# Shaping a nanobody against a DUF3489 domain

The starting design is a 125-residue nanobody, modelled against a DUF3489 domain-containing protein from Pseudomonadota.

Target sequence: MTKLGQIHALLASPSGASLATLCDATGWQSHSVRAALTGLRKGGKVIEKSKGEDGTTLYRLVAKTEAGQ

Starting nanobody: QVQLVESGGGVVQTGDSLMLSCTVSGHITSTGLEGWFRQTPRKQREFVAAIVVSTGTPIYGNSVKGRFTVSRDNAKNMVYLRMNSLKPEDTAVYFCAVIRVFKVSPLSYKVPFYWGQGTQVTVSS

Every structure here, and every verdict on binding, is computed rather than measured. Numbering runs sequentially along each chain, without an antibody scheme, and residues are the nanobody's unless identified as the target's.

The nanobody's third binding loop, CDR3, lies along the target's first helix, presenting Val101, Tyr109, Val111 and Phe113. Leu33 of CDR1 joins them, while Ile59 of CDR2 rests on target Ala25. Framework residues Phe37, Gln44, Arg45 and Trp115 gather around target Pro14, and Lys43 and Lys65 form salt bridges with target Glu53 and Asp24, respectively.

Each variant is made from, and compared with, the best design so far, called the reference.

## Variant 1

Problem: Should we worry about histidine in place of Val52 and valine in place of Ser54?

Solution: Yes, binding is predicted to worsen, so the starting design remains the reference. Both original CDR2 residues graze target Met1, and Val52 also brushes target Gln6. The variant cannot be placed reliably, and these light contacts do not reveal which substitution is responsible.

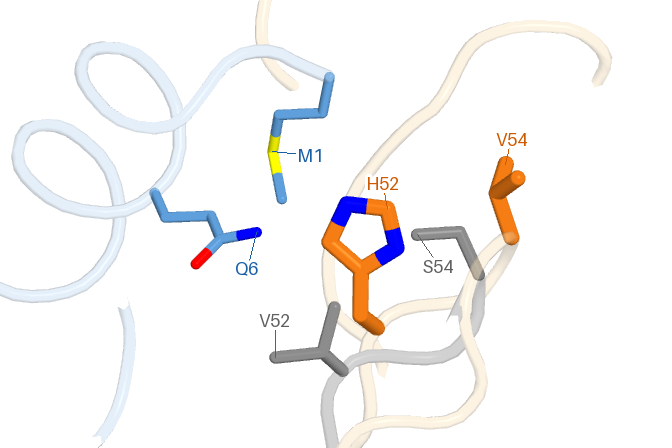
Histidine in place of Val52 and valine in place of Ser54 near target Met1 and Gln6, with old side chains gray, new ones orange and target residues blue. In every panel, a dashed line is a polar contact in that particular model; the text goes by what most predictions agree on, which may be fewer bonds.

## Variant 2

Problem: How would valine in place of Leu33 and leucine in place of Val52 change the interaction?

Solution: They are predicted to weaken it greatly, and neither is kept. Leu33 nestles against target Met1, Ala9 and Leu10, whereas Val52 only skims the surface. No dependable pose emerges, but a shorter valine at 33 may fall short of that nonpolar patch.

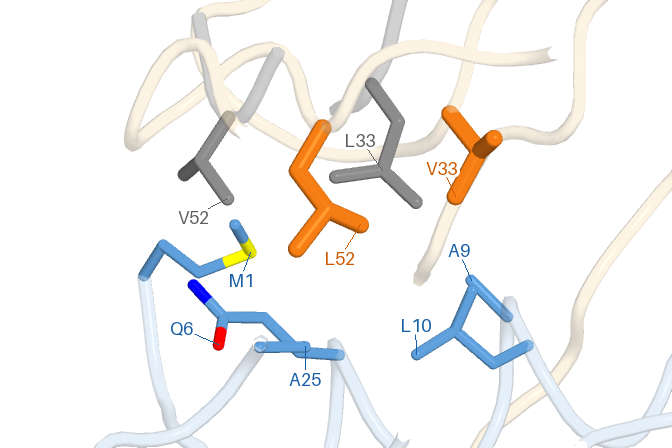
Valine in place of Leu33 and leucine in place of Val52, with target Met1, Gln6, Ala9 and Leu10.

## Variant 3

Problem: With lysine in place of Thr31, phenylalanine in place of Ile59 and serine in place of Ile99, how well does the nanobody bind?

Solution: Far less well, by prediction, so the reference stands. Thr31 has no lasting contact, Ile59 leans on target Ala25, and Ile99 grazes target Ala9. Crowding at 59 or lost nonpolar surface at 99 could be responsible, though the variant's placement is uncertain.

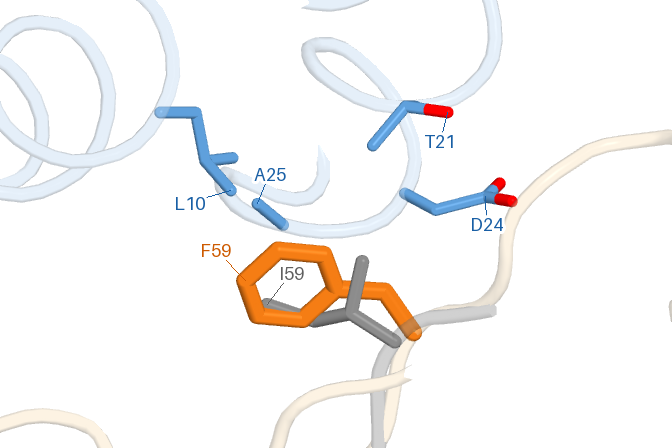
Phenylalanine in place of Ile59, overlaid on the reference pose, with target Leu10, Thr21, Asp24 and Ala25.

## Variant 4

Problem: Is serine in place of Thr31, with leucine in place of Tyr109, an improvement?

Solution: No, it is a predicted step backward and is set aside. Tyr109 lies against target Leu4, Gly5 and His8 and hydrogen-bonds to target Thr2. Glycine leaves a shallow spot on a helix, which a flat ring plausibly covers better than leucine. Without a trustworthy new pose, that remains an inference.

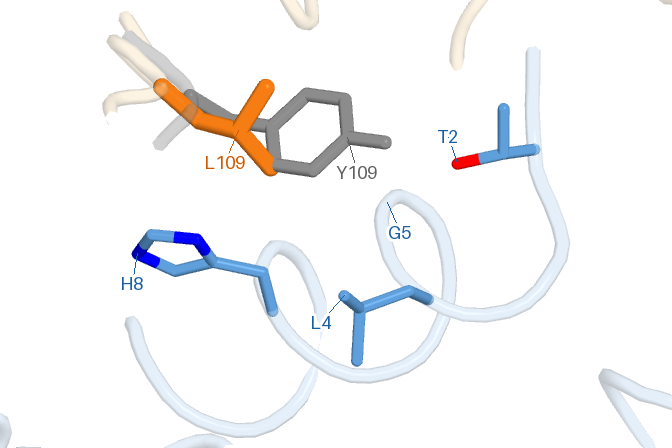
Leucine in place of Tyr109, with target Thr2, Leu4, Gly5 and His8.

## Variant 5

Problem: What is your best estimate for isoleucine in place of Leu107 and leucine in place of Tyr109: stronger, weaker or unchanged binding?

Solution: Weaker, by this prediction, and the reference holds. Leu107 only brushes target His8, so it has little contact to lose. The variant again lacks a clear pose, and removal of the Tyr109 ring from the helix is the common suspect.

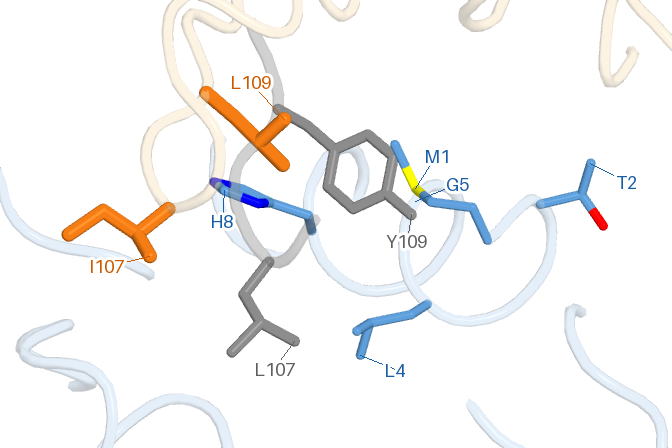
Isoleucine in place of Leu107 and leucine in place of Tyr109, with target Thr2, Leu4, Gly5 and His8.

## Variant 6

Problem: Is there cause for concern in glutamine in place of Leu33 and tyrosine in place of Phe113?

Solution: Yes, predicted binding falls sharply, and both are dropped. Leu33 covers target Met1, Ala9 and Leu10, while Phe113 covers target Ala12 and Ser13. Each substitution adds a polar group that may be costly to bury, although no reliable pose shows this.

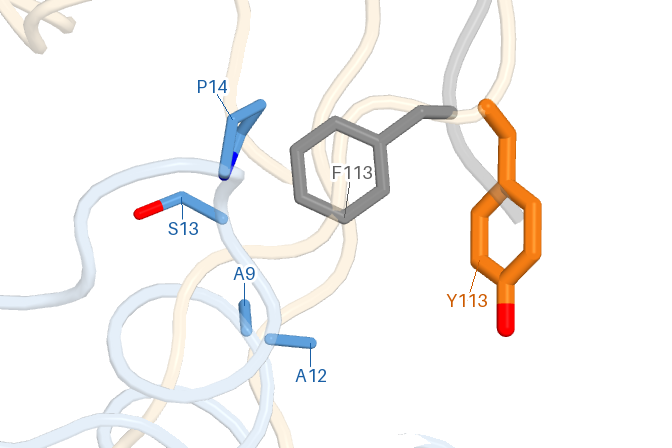
Tyrosine in place of Phe113, overlaid on the reference pose, with target Ala9, Ala12, Ser13 and Pro14.

## Variant 7

Problem: What would aspartate in place of Thr31, methionine in place of Leu107 and phenylalanine in place of Ser108 do to the interaction?

Solution: They are expected to leave it about the same, so the reference stays. Asp31 now grazes target Met1. Met107 keeps a light touch on target His8 and extends it to target Gly39, Leu40 and Lys45. Phe108 presses against that lysine, which serine only brushed. Extra contact here apparently buys little.

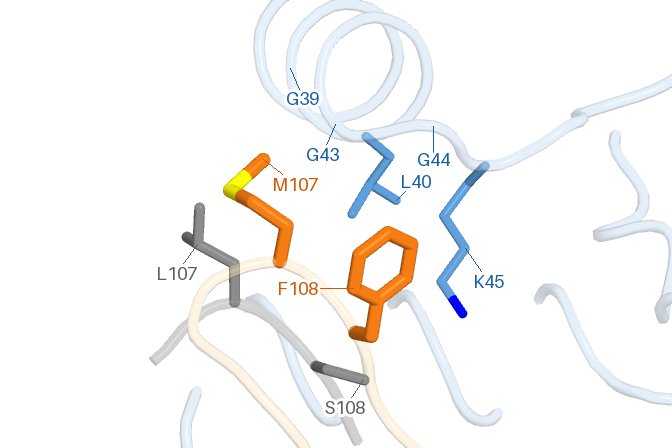
Methionine in place of Leu107 and phenylalanine in place of Ser108, with target Gly39, Leu40 and Lys45.

## Variant 8

Problem: After putting valine in place of Leu107 and isoleucine in place of Tyr109, how good is binding?

Solution: It is predicted to be much poorer, and neither is retained. The variant finds no convincing pose. Since Leu107 hardly meets the target, the likelier cause is at 109, where branched isoleucine may not reproduce the ring's fit over target Leu4, Gly5 and His8.

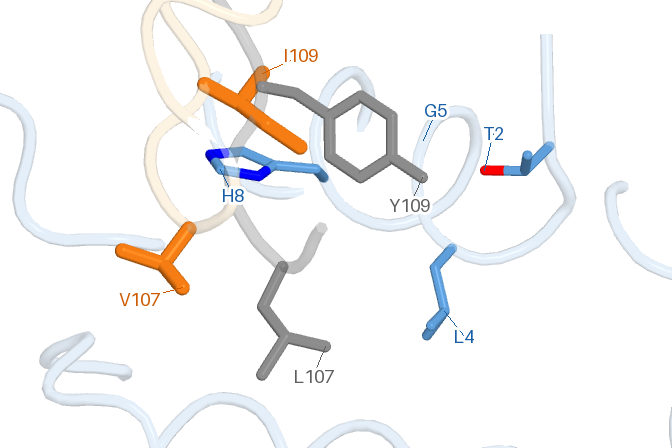
Valine in place of Leu107 and isoleucine in place of Tyr109, with target Thr2, Leu4, Gly5 and His8.

## Variant 9

Problem: Does phenylalanine in place of Leu33, with methionine in place of Ile59, improve on the reference?

Solution: No, it is a computed setback and is discarded. Both positions stay nonpolar, which suggests that shape matters. A rigid ring may not fit where leucine meets target Met1, Ala9 and Leu10, or methionine may sit less well on target Ala25. The pose is too uncertain to decide.

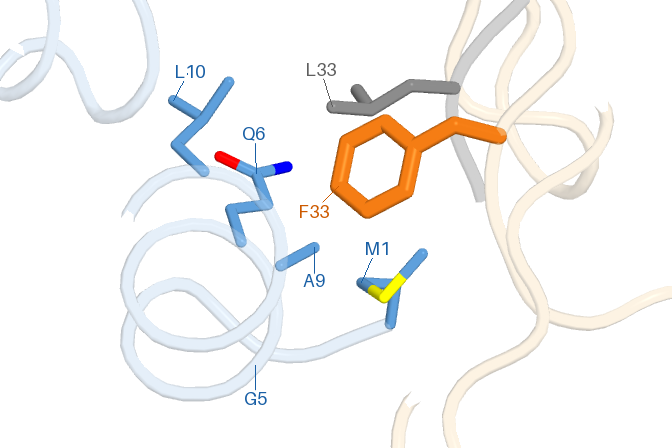
Phenylalanine in place of Leu33, with target Met1, Gln6, Ala9 and Leu10.

## Variant 10

Problem: Would you expect aspartate in place of Ser54 and arginine in place of Thr57 to strengthen, weaken or preserve binding?

Solution: They strengthen it, by this prediction, and the variant becomes the reference. Where Ser54 only grazed target Met1, Asp54 rests against it and hydrogen-bonds to its backbone. Thr57 had no steady partner, but Arg57 reaches the backbone of target Asp24 and Ala25. These new hydrogen bonds plausibly outweigh arginine's closeness to the like-charged target Lys3.

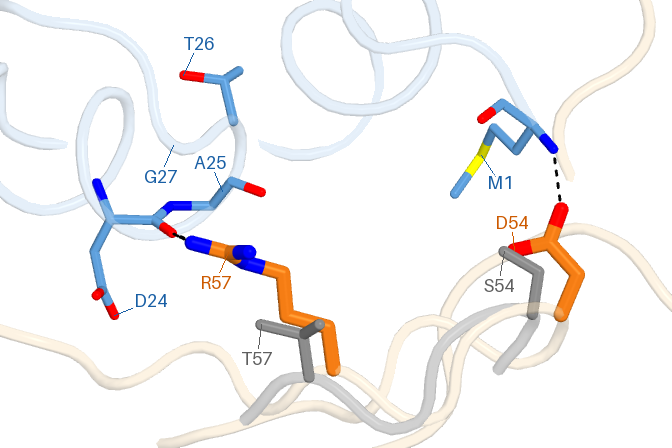
Aspartate in place of Ser54 and arginine in place of Thr57, with target Met1, Asp24 and Ala25.

## Variant 11

Problem: Should methionine in place of Leu33 and lysine in place of Arg57 worry us?

Solution: No, they are predicted to enhance binding, and both carry forward. Position 33 keeps target Met1 and trades target Ala9 for Gln6, while Val52 settles onto target Met1. Lys57 retains the hydrogen bond to the target's Asp24 backbone and leans on its Ala25, without arginine's close approach to its Lys3. Reduced repulsion, methionine's flexibility or both may help.

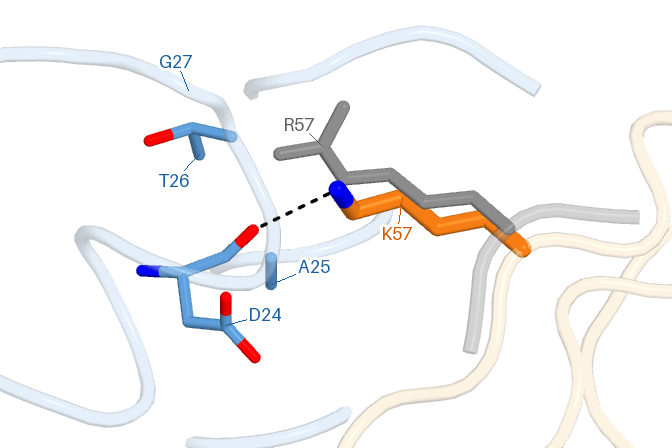
Lysine in place of Arg57, with target Asp24, Ala25, Thr26 and Gly27.

## Variant 12

Problem: How would the interaction respond to tryptophan in place of Val111 and tyrosine in place of Phe113?

Solution: It is predicted to weaken severely, so the reference is unchanged. Trp111 keeps target His8 and Ala9 but exchanges target Ala12 for Gly5. Tyr113 retains its partners and adds packing and a hydrogen bond at target Ala9. Yet Phe37, Val52 and Val101 lose their hold on target Pro14, Met1 and Gly5, respectively. The larger side chains may be wedging the surfaces apart.

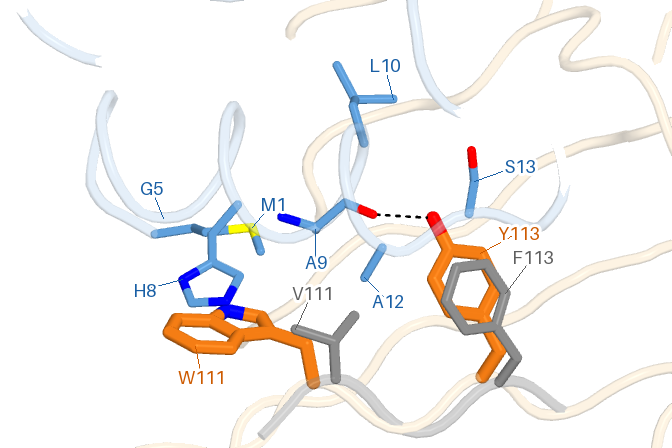
Tryptophan in place of Val111 and tyrosine in place of Phe113, with target Gly5, His8, Ala9, Ala12 and Ser13.

## Variant 13

Problem: How well does the nanobody bind with proline in place of Gly32 and isoleucine in place of Tyr109?

Solution: Much less well, as computed, and neither survives. Gly32 only skims target Met1, but proline could distort CDR1. Isoleucine again removes the ring lying over target Leu4, Gly5 and His8. With no secure pose, either could contribute.

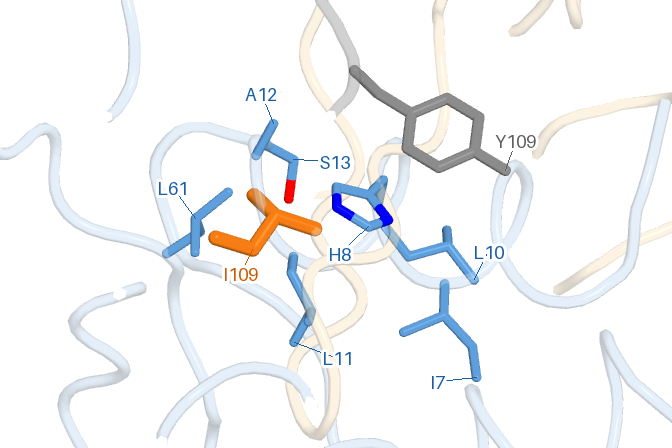
Isoleucine in place of Tyr109, overlaid on the reference pose, with target Ile7, His8, Leu11 and Ala12.

## Variant 14

Problem: Is serine in place of Gly32, with aspartate in place of Ser108, an advance on the reference?

Solution: Yes, it is a predicted improvement and becomes the reference. Ser32 brushes target Met1, much as glycine did. Asp108 turns a faint contact with target Lys45 into a salt bridge. Charge pairing is the likelier explanation, although the substitutions are not tested separately.

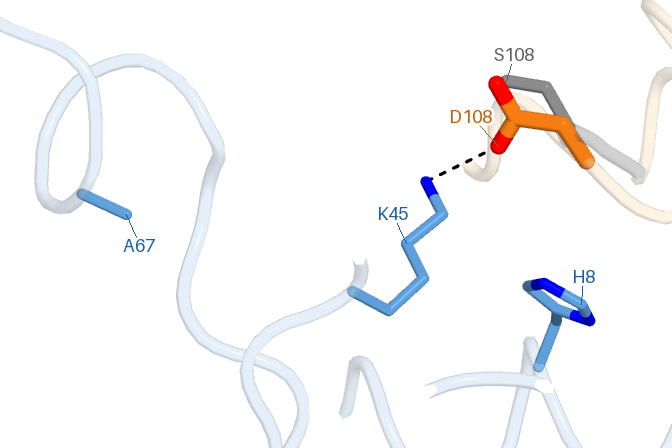
Aspartate in place of Ser108, with target His8, Lys45 and Ala67.

## Variant 15

Problem: By your estimate, do isoleucine in place of Val52 and asparagine in place of Phe113 strengthen, weaken or preserve binding?

Solution: They weaken it greatly, by this prediction, and are left behind. Ile52 keeps target Gln6 but loses target Met1. Asn113 makes no lasting contact where phenylalanine covered target Ala12 and Ser13. A small polar side chain probably leaves that end of the helix bare.

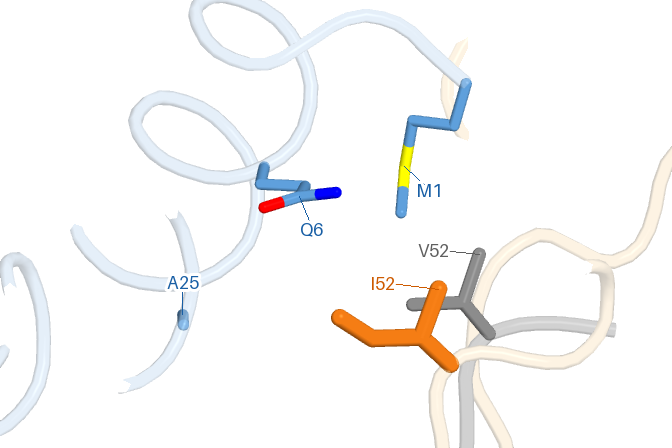
Isoleucine in place of Val52, with target Met1, Gln6 and Ala25.

## Variant 16

Problem: Need we worry about asparagine in place of Thr31, aspartate in place of Pro106 and threonine in place of Leu107?

Solution: No, binding is predicted to improve, and this becomes the reference. Position 31 still grazes target Met1, while position 106 gives up a light touch on target Leu4. Thr107 replaces leucine's glancing contacts with a backbone hydrogen bond to target Lys45. Elsewhere, Tyr60 gains a backbone hydrogen bond to target Asp24, Val52 loses its packing against target Met1, and Tyr109 loses its bond to target Thr2. The nanobody may be settling differently, but no single contact explains the gain.

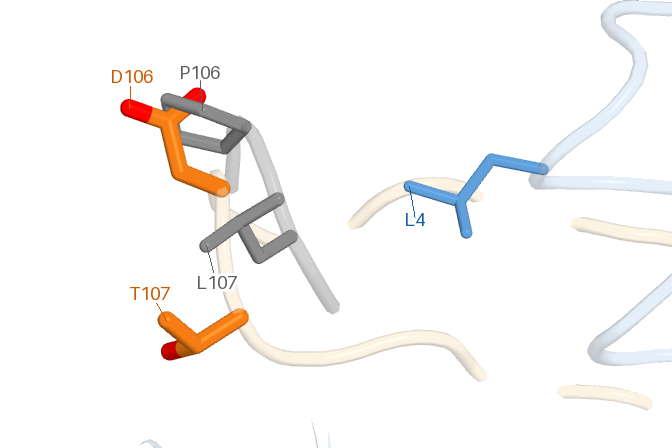
Aspartate in place of Pro106 and threonine in place of Leu107, with target Leu4.

## Variant 17

Problem: How would serine in place of Thr29, leucine in place of Val104 and aspartate in place of Thr107 alter the interaction?

Solution: Little change is predicted, and the reference remains. Positions 29 and 104 have no steady contact before or after. Asp107 merely brushes target Lys45, losing the backbone hydrogen bond, which suggests that this bond is dispensable.

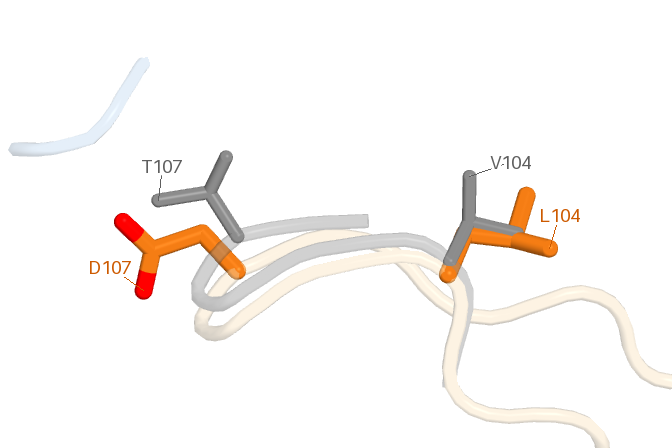
Leucine in place of Val104 and aspartate in place of Thr107, with no target residue near enough to draw.

## Variant 18

Problem: With leucine in place of Pro58, tyrosine in place of Phe102 and glutamate in place of Lys110, how does binding fare?

Solution: About as well as before, by prediction, so none is adopted. Position 58 still skims target Asp24, and Asp54 gains packing against target Met1. Positions 102 and 110 stay unengaged, which may be why even a charge reversal is tolerated.

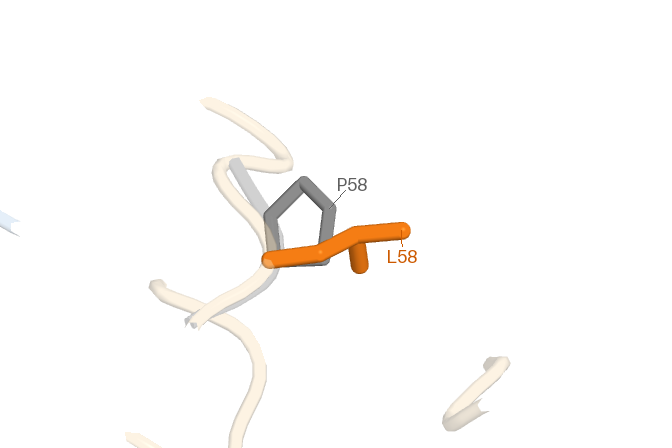
Leucine in place of Pro58, with no target residue near enough to draw.

## Variant 19

Problem: Do tyrosine in place of Met33, histidine in place of Asp108 and asparagine in place of Tyr114 improve on the reference?

Solution: No, they are a large predicted step backward and are not kept. Tyr114 has no steady contact, but Met33 rests on target Met1 and Asp108 pairs with target Lys45. Bulk at 33 and the lost negative charge at 108 are plausible causes, though no reliable pose confirms them.

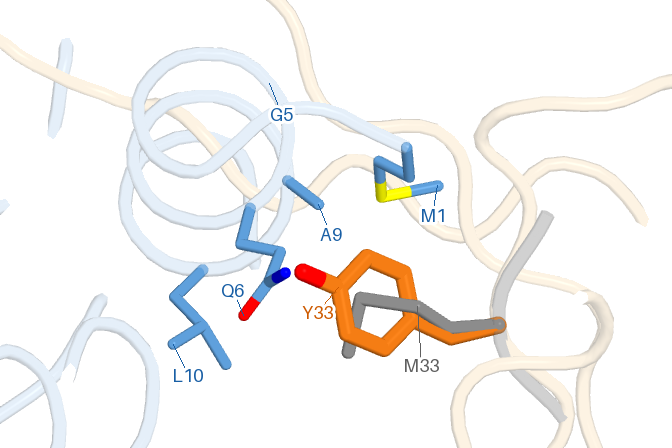
Tyrosine in place of Met33, overlaid on the reference pose, with target Met1, Gln6, Ala9 and Leu10.

## What this target wants

The best design is variant 16, predicted to bind far better than the start. It carries Asn31, Ser32, Met33, Asp54, Lys57, Asp106, Thr107 and Asp108, accumulated through variants 10, 11, 14 and 16.

Final nanobody: QVQLVESGGGVVQTGDSLMLSCTVSGHITSNSMEGWFRQTPRKQREFVAAIVVDTGKPIYGNSVKGRFTVSRDNAKNMVYLRMNSLKPEDTAVYFCAVIRVFKVSDTDYKVPFYWGQGTQVTVSS

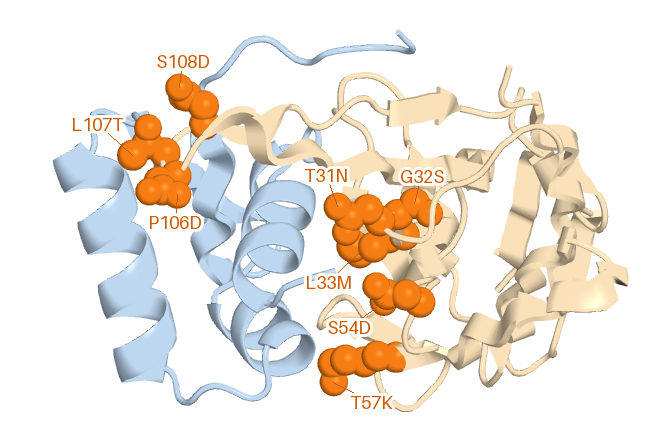
The final complex, with the target pale blue, the nanobody pale orange and side chains that differ from the start as orange spheres.

The predictions favor a close-fitting, largely nonpolar surface against the target's first helix: tyrosine at 109, compact valine at 111, phenylalanine at 113, and methionine or leucine at 33. The framework cradle around target Pro14 and the salt bridges from Lys43 and Lys65 persist in the final design, although no variant tests them.

Around that core, the predictions favor polar partners: aspartate at 54 for the backbone of target Met1, lysine at 57 for the backbone of target Asp24, and aspartate at 108 for target Lys45. Positions 31 and 107 appear more permissive.

They disfavor aliphatic replacements for Tyr109, aromatic, short or polar residues at 33, added bulk at 111 and 113, and a small polar residue at 113. Because every variant combines substitutions, these preferences remain inferences, but together they favor preserving the core's fit and adding complementary hydrogen bonds and charges at its rim.